Nanobody design against bacterial large ribosomal subunit protein uL24

Target, uL24: MRIHRGDMVQVMAGKDKGKKGKVLATHAADNRLVVEGVGIATCHIKKQGTTPGQIIKIEKPIHASNVMILDPESGKPTRIGIKMEGTKKVRVAKKSGKTL

Starting nanobody, numbered sequentially along the chain: QVQLQESGGGLVQPGGSLRLSCAASGFIPIVVLESWVRQAPGEGREWVSVISSSDSYIYYVDSVKGRFTIARDNVKNTLYLLMDSLKSDDTAVYYCAKGYFGKDGRLSAYWGQGTQVTVSS

Structure prediction before any mutation:
Amino acid sequence: MRIHRGDMVQVMAGKDKGKKGKVLATHAADNRLVVEGVGIATCHIKKQGTTPGQIIKIEKPIHASNVMILDPESGKPTRIGIKMEGTKKVRVAKKSGKTL
Amino acid sequence: QVQLQESGGGLVQPGGSLRLSCAASGFIPIVVLESWVRQAPGEGREWVSVISSSDSYIYYVDSVKGRFTIARDNVKNTLYLLMDSLKSDDTAVYYCAKGYFGKDGRLSAYWGQGTQVTVSS
């Protein structure tokens, strides 16, 4: 997965299209990630003993194909390019060439 | 196989402090909720604190507000419960639980084995 925790992304499809947020977690095996403020689901925490039940909203993991990383210079969606610096791959914003 | 292990429990006098830790071994799916639950002898389980992965939601049961703090260290992937001003009523086995969405889209949880906290003079 080319998207890393801490990246800023924009949702490109679905009910959250256009939303921007920071990547909070990634899971490469499933190609999924959690984006702050995106994919909000309502969860019911059941009552336990004297503690009343709670209704909370949390970010549900979404598929990485539905987001694009934001160019750090322009703040606009960009494709991710790879450049080699010696033997090491470095992510770059494809249009600007800026390191991500 | 994911295993959660609590640590940091023990015997402490009233007014004392403890820090509970919850460490995971093995591969963990994306965690969306983390929590501490306690069970006193002869009683049912009680939610102590819950935190979402975005920190947008934090819950404490009223009896521990201002005394306990839930915290997460994302570098160590460790959940903490900082317990101050302990009272005898806090005596219980403390469990951590970590919630995730499975492949079927349902919320599931891993649970730890528990750590004993005893507050006694």

Every structure and effect described here comes from a model's prediction and rating of the interface, and none was measured.

Step 1. The substitution I28T, in CDR1, was predicted to be neutral. Binder Ile28 only grazed target His27, and the smaller, more polar threonine did the same. The starting sequence remained the template, the best design so far and the one on which the next step was built.

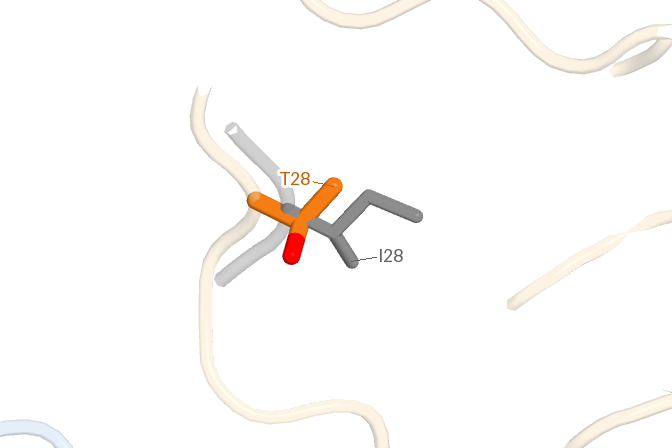
I28T, with the old side chain in gray and the new one in orange; target residues, blue in close-ups, are too distant to be drawn here. In every panel, a dashed line is a polar contact in that particular model; the text follows the consensus of the predictions, so the two can differ.

Step 2. With S53L, in CDR2, predicted affinity increased greatly. Binder Ser53 had hardly reached the target's strand residues Leu24 and Val34, whereas leucine packed against both. A longer side chain able to cover some of this nonpolar surface probably explained the gain, which came even though binder Val50 lost contact with target Ile45, and binder Tyr59 with target Gln54. This design became the template.

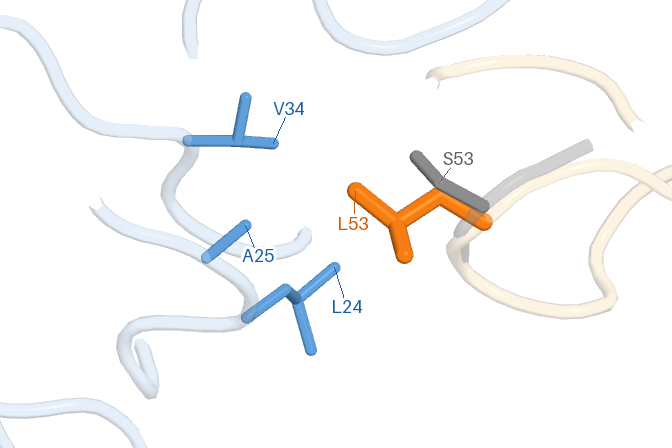
S53L beside target Leu24, Ala25 and Val34.

Step 3. P29E, L53W, Y57S and S108H, spread over all three CDRs, were together predicted to weaken binding severely. Binder Trp53 kept target Leu24 but exchanged Val34 for Ala25, and binder Ser57 still lay against target Ile56. Binder positions 29 and 108 made little or no contact before or after. In the framework, Arg45 and Trp47 lost their hydrogen bonds to the target backbone. The bulky indole or the missing tyrosine ring may have been responsible, but their effects could not be separated. The template was kept.

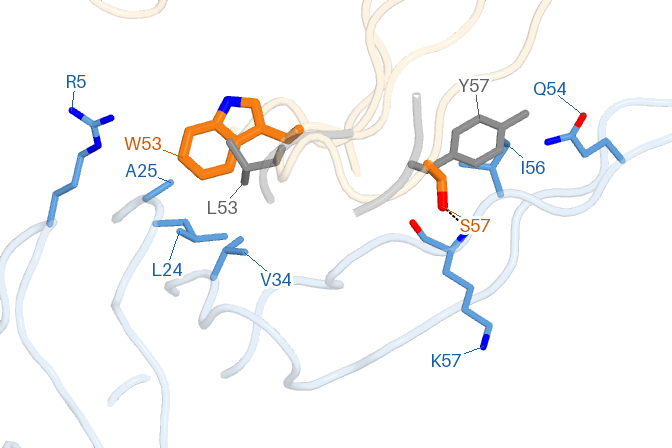
L53W and Y57S, with target residues including Leu24, Ala25, Val34 and Ile56.

Step 4. G105D, in CDR3, left predicted affinity about the same. Glycine had only brushed target Lys60, and the aspartate formed a salt bridge with it. Ion pairs on a protein surface often do little more than repay the cost of displacing water, which may have been the case here. The template did not change.

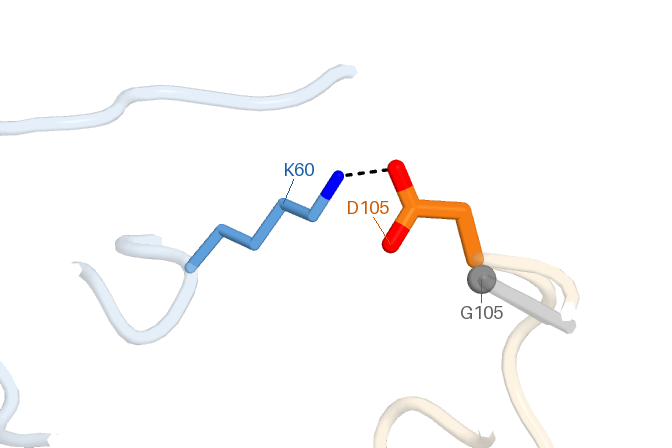
G105D and target Lys60.

Step 5. The modelled interface improved when P29E and L33A in CDR1, S56R in CDR2 and G105D in CDR3 were combined. Binder Ser56 had been in faint contact with target Lys57 and Glu59; arginine instead lay against target Glu36 and formed a salt bridge with it. Binder Asp105 again paired with target Lys60, while binder Glu29 stayed peripheral. Shortening binder Leu33 gave up its packing against target Ile56 and Ile58, but the pose shifted and binder Val50 and Ser52, respectively, took up those residues. Binder Tyr57 gained target Ile40, and framework Arg45 and Trp47 lost their hydrogen bonds to the target backbone. G105D alone had been neutral, and no single substitution could be credited. All four were carried into the new template.

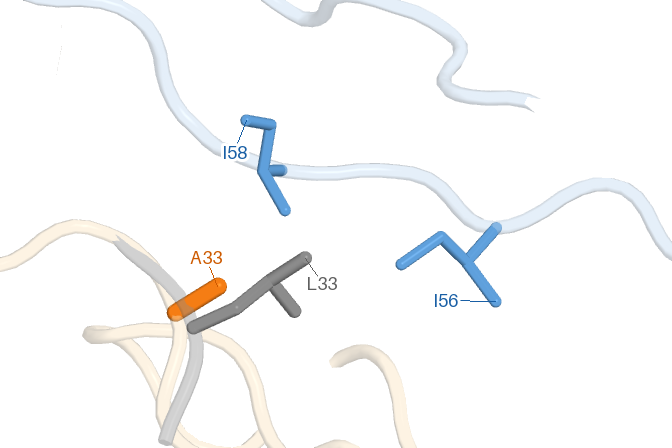
L33A beside target Ile56 and Ile58.

Step 6. Y57S, in CDR2, was predicted to be deleterious. In the template, binder Tyr57 rested on target Ile40, Lys57 and Glu59. Serine touched target Ile56 and hydrogen-bonded to the backbone of target Lys57, while binder Ser52 came away from target Ile58. The new hydrogen bond apparently could not replace the broad surface of an aromatic ring, and the template kept its tyrosine.

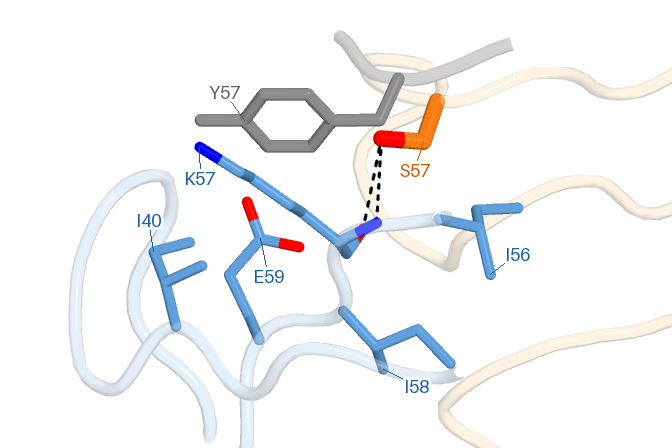
Y57S with target Ile40 and the stretch from Ile56 to Glu59.

Step 7. A109D, in CDR3, made no appreciable difference to the modelled interface. Neither alanine nor aspartate had a lasting contact with the target, so the added charge had no evident partner. The substitution was not carried forward.

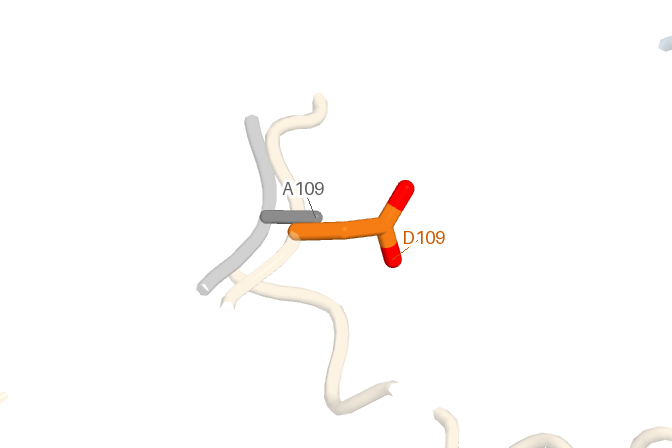
A109D, with no target residue near enough to be drawn.

Step 8. Predicted affinity decreased sharply with I30F and V32W in CDR1 plus S54E and R56A in CDR2. Binder Ile30 had nestled among target Ala25, Thr26, His27, Leu33, Val34 and Pro61, of which phenylalanine retained only His27 and Pro61. Binder Trp32 met the same target residues as valine, Ile58 and Pro61. Binder Glu54 traded serine's hydrogen bond to target Glu59 for a salt bridge with target Arg5, and binder Ala56 could not bridge to target Glu36. The pose shifted, with binder Leu53 leaving target Leu24 and binder Tyr57 leaving target Ile40, while the framework gained hydrogen bonds to target Thr50 and Thr51. Oversized CDR1 side chains and lost CDR2 polar contacts were both plausible causes. The template stood.

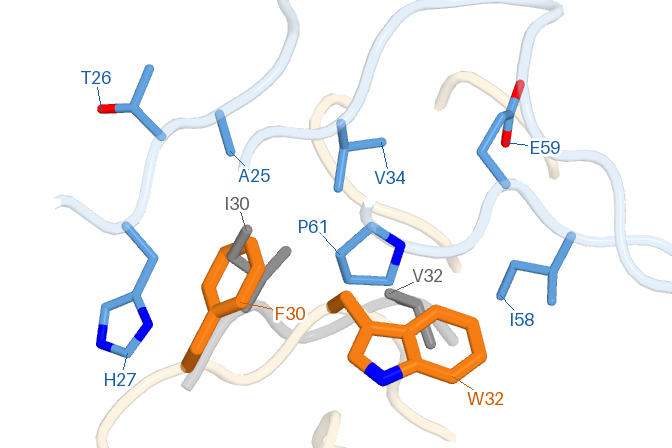
I30F and V32W among target residues including His27, Val34, Ile58 and Pro61.

Step 9. The CDR3 substitution G102E was predicted to leave binding essentially unchanged. Glycine had skimmed target Arg32, but glutamate formed no salt bridge with it and found no other steady partner. Neighbouring binder Phe101 lost its backbone hydrogen bond to that arginine, which suggested that the bond contributed little. Gly102 stayed in the template.

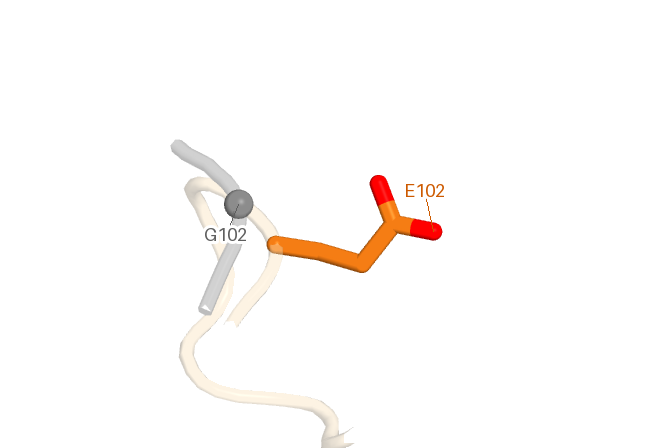
G102E, with no target residue in drawing range.

Step 10. I28T, tried on the current template, was again predicted to be neutral. Binder residue 28 now hydrogen-bonded to target His27 through its backbone, and did so as either isoleucine or threonine. A main-chain contact would be expected to tolerate such an exchange. The template was unchanged.

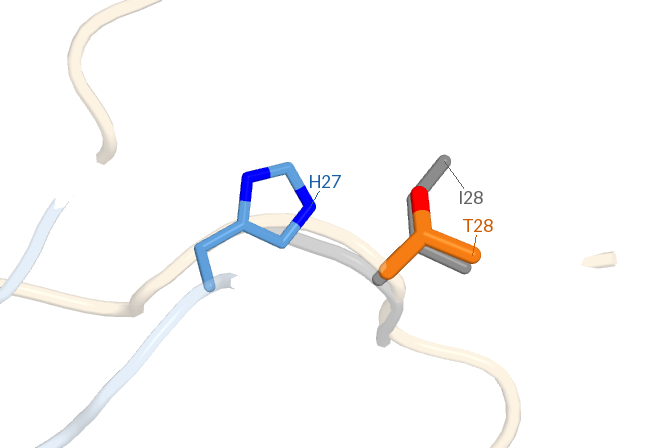
I28T next to target His27.

Step 11. With S52H, in CDR2, the modelled interface deteriorated markedly. Histidine kept serine's packing against target Ile58 and added a hydrogen bond to the backbone of target Lys57. The losses were among its neighbours: binder Val50 left target Ile56, and binder Tyr57 left target Ile40 and Lys57. The ring was probably too large for this position, keeping the rest of CDR2 from lying against the target strand. The template retained Ser52.

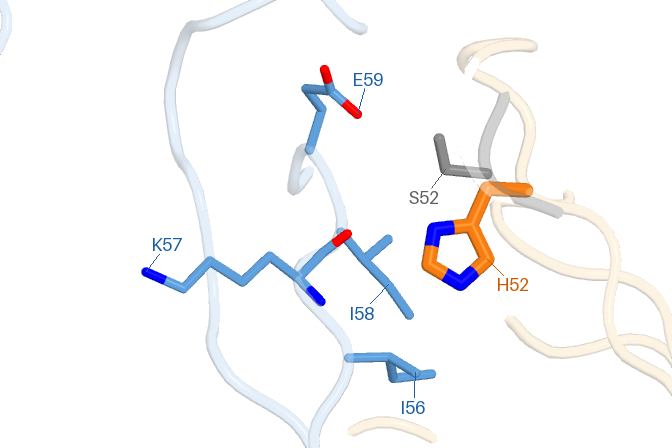
S52H against target Ile56, Lys57, Ile58 and Glu59.

Step 12. V50L, R56Y and Y57W in CDR2, with F101Y in CDR3, were predicted to weaken binding. Most packing survived: binder Leu50 still met target Ile56, binder Trp57 kept tyrosine's partners and added target Ile58, and binder Tyr101 stayed on target Ile58, Lys60 and Pro61, though without the backbone hydrogen bond to target Arg32. Binder Tyr56, however, lost the salt bridge to target Glu36 and only just reached target Glu59. That loss was a reasonable suspect, although it was not tested alone. None of the four was adopted.

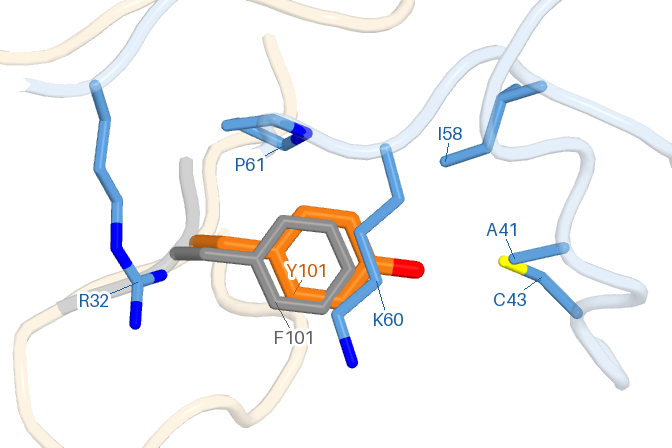
F101Y with target residues including Arg32, Ile58, Lys60 and Pro61.

Step 13. The combination of V32M in CDR1, S54R in CDR2, and F101E and L107M in CDR3 was predicted to be strongly deleterious. Binder Arg54 lost serine's hydrogen bond to target Glu59 and brought a positive charge close to target Arg5. Binder Glu101 formed a salt bridge with target Arg32 but gave up the phenyl ring's contacts with target Ile58 and Lys60. Binder Met32 kept valine's partners, while binder Met107 exchanged target Cys43 for Ile45 and made main-chain hydrogen bonds with target His44 and Lys46. The pose moved, and binder Ile30 lost part of its packing. Charge repulsion and reduced nonpolar contact may have outweighed the new polar bonds. The template was kept.

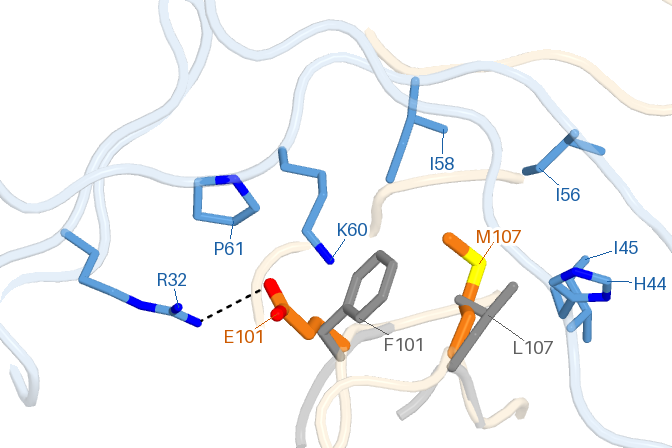
L107M and F101E, with the old binder laid onto the new pose, near target residues including Arg32, His44, Ile45, Ile58 and Pro61.

Step 14. Predicted affinity held steady with G99S, in CDR3. Glycine had no persistent contact, and serine came only to the edge of target Ile45, seemingly too light a touch to matter. The substitution was not retained.

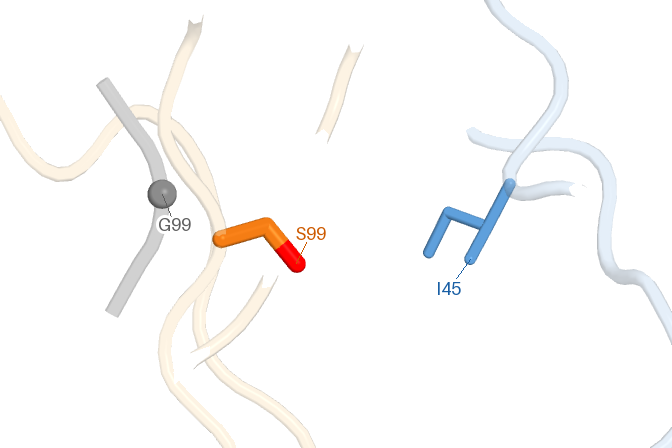
G99S near target Ile45.

Step 15. K103R, also in CDR3, was predicted to neither strengthen nor weaken binding. The exchange preserved the positive charge at a position where neither side chain engaged the target consistently. The template remained as it was.

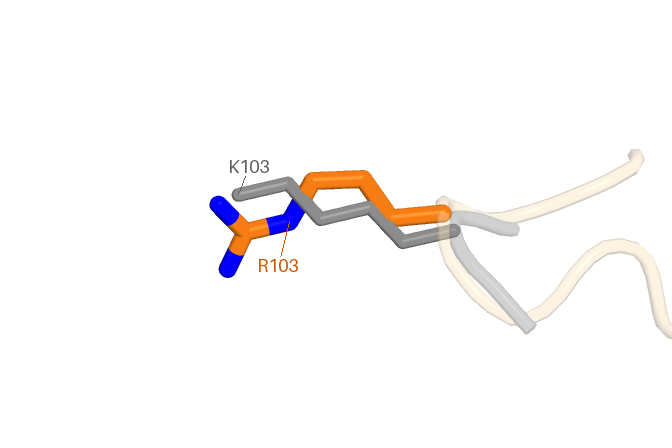
K103R, with no target residue close enough to appear.

Step 16. After Y100W, in CDR3, the modelled interface was about as good as before. Neither aromatic residue held a contact with the target. Elsewhere, binder Leu53 gained a backbone hydrogen bond to target Glu59, while binder Ile30 and Val32 lost target Pro61 and Ile58, respectively. These indirect changes may have been minor or may have cancelled out. The template kept Tyr100.

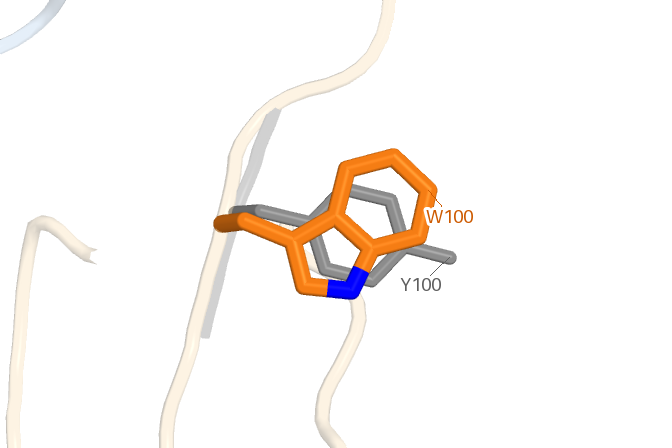
Y100W, with no target residue near enough to be shown.

Step 17. L53K, in CDR2, was predicted to be neutral. Lysine kept leucine's contact with target Leu24, lost target Val34 and hydrogen-bonded through its backbone to target Glu59. Binder Ser52 also gained a hydrogen bond to that glutamate, and binder Val32 left target Ile58. The aliphatic stem of lysine probably stood in for much of leucine, with the new bonds perhaps making up the rest. Leu53 remained in the template.

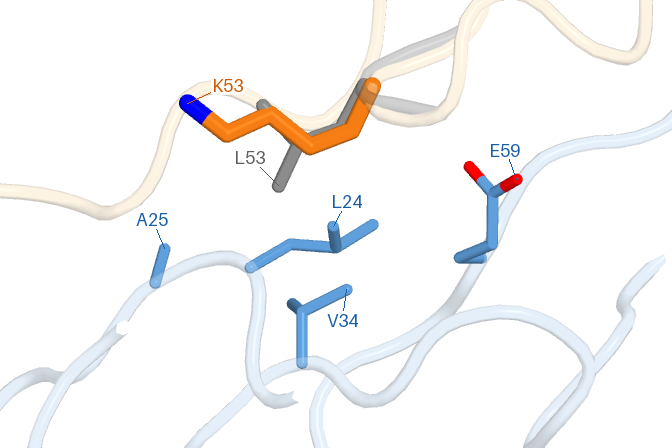
L53K with target Leu24, Ala25, Val34 and Glu59.

Step 18. I28V and I30L in CDR1, Y59P in CDR2 and F101I in CDR3 brought a large decrease in predicted affinity. Binder Val28 lost the backbone hydrogen bond to target His27, and binder Leu30 no longer reached target Ala25, Thr26 or Leu33. Binder Tyr59 had covered target Ile45, Gln54 and Ile56, whereas proline merely grazed Gln54; lacking an amide hydrogen, it may also have disturbed the binder's backbone. Binder Ile101 lost target Lys60, and binder Tyr57 slipped off target Ile40 and Glu59. With contact thinning in so many places, the effect could not be assigned to one substitution. The template was retained.

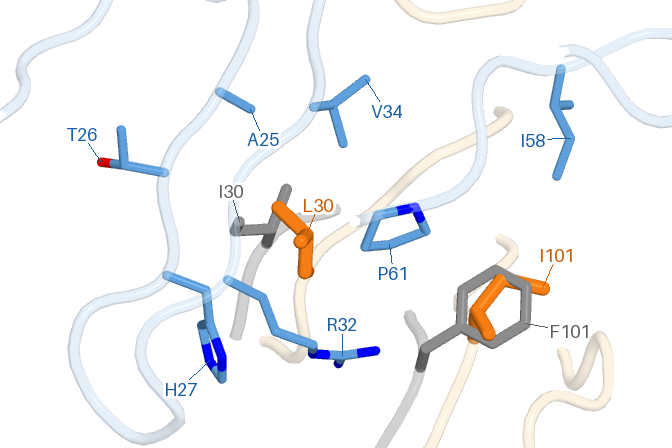
I30L and F101I among target residues including Ala25, Thr26, His27, Val34, Ile58 and Pro61.

The best design was the template from step 5, carrying P29E, L33A, S53L, S56R and G105D. Its predicted binding was far stronger than that of the starting nanobody, and its interface was modelled with moderate confidence.

Final sequence: QVQLQESGGGLVQPGGSLRLSCAASGFIEIVVAESWVRQAPGEGREWVSVISLSDRYIYYVDSVKGRFTIARDNVKNTLYLLMDSLKSDDTAVYYCAKGYFGKDDRLSAYWGQGTQVTVSS

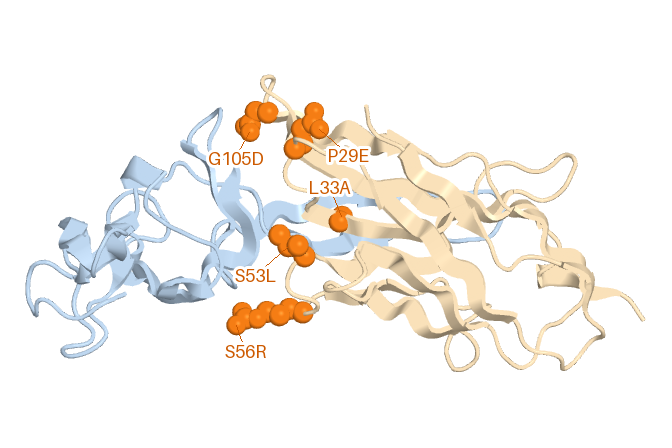
The whole final complex, with the target in pale blue, the binder in pale orange and the side chains that differ from the start as orange spheres.

Overall, the predictions favored a binder that covered the nonpolar surface of the target's strands, around Leu24 and Val34 and around Ile56 and Ile58, together with the loop residue Pro61. The clearest evidence came from single substitutions in binder CDR2, which favored a small residue at 52, an aromatic ring at 57 and a side chain at 53 long enough to reach target Leu24, either leucine or lysine. Binder Ile30, Val32, Tyr59, Phe101 and Leu107 supplied much of the remaining packing, while Ser54 and Arg56 met target Glu59 and Glu36. The case for keeping these, and the small binder Ala33, rested on contacts and combined substitutions alone.

The predictions disfavored histidine at binder position 52 and loss of the ring at 57. Less certainly, they argued against large aromatics at 30, 32 and 53, a charge at 54, loss of the arginine at 56, proline at 59 and a non-aromatic residue at 101. Single substitutions at binder positions 28, 99, 100, 102, 103, 105 and 109 made little difference. An added salt bridge or hydrogen bond was not enough by itself to increase predicted affinity, and designs that gained one at the expense of CDR2 packing generally fared worse.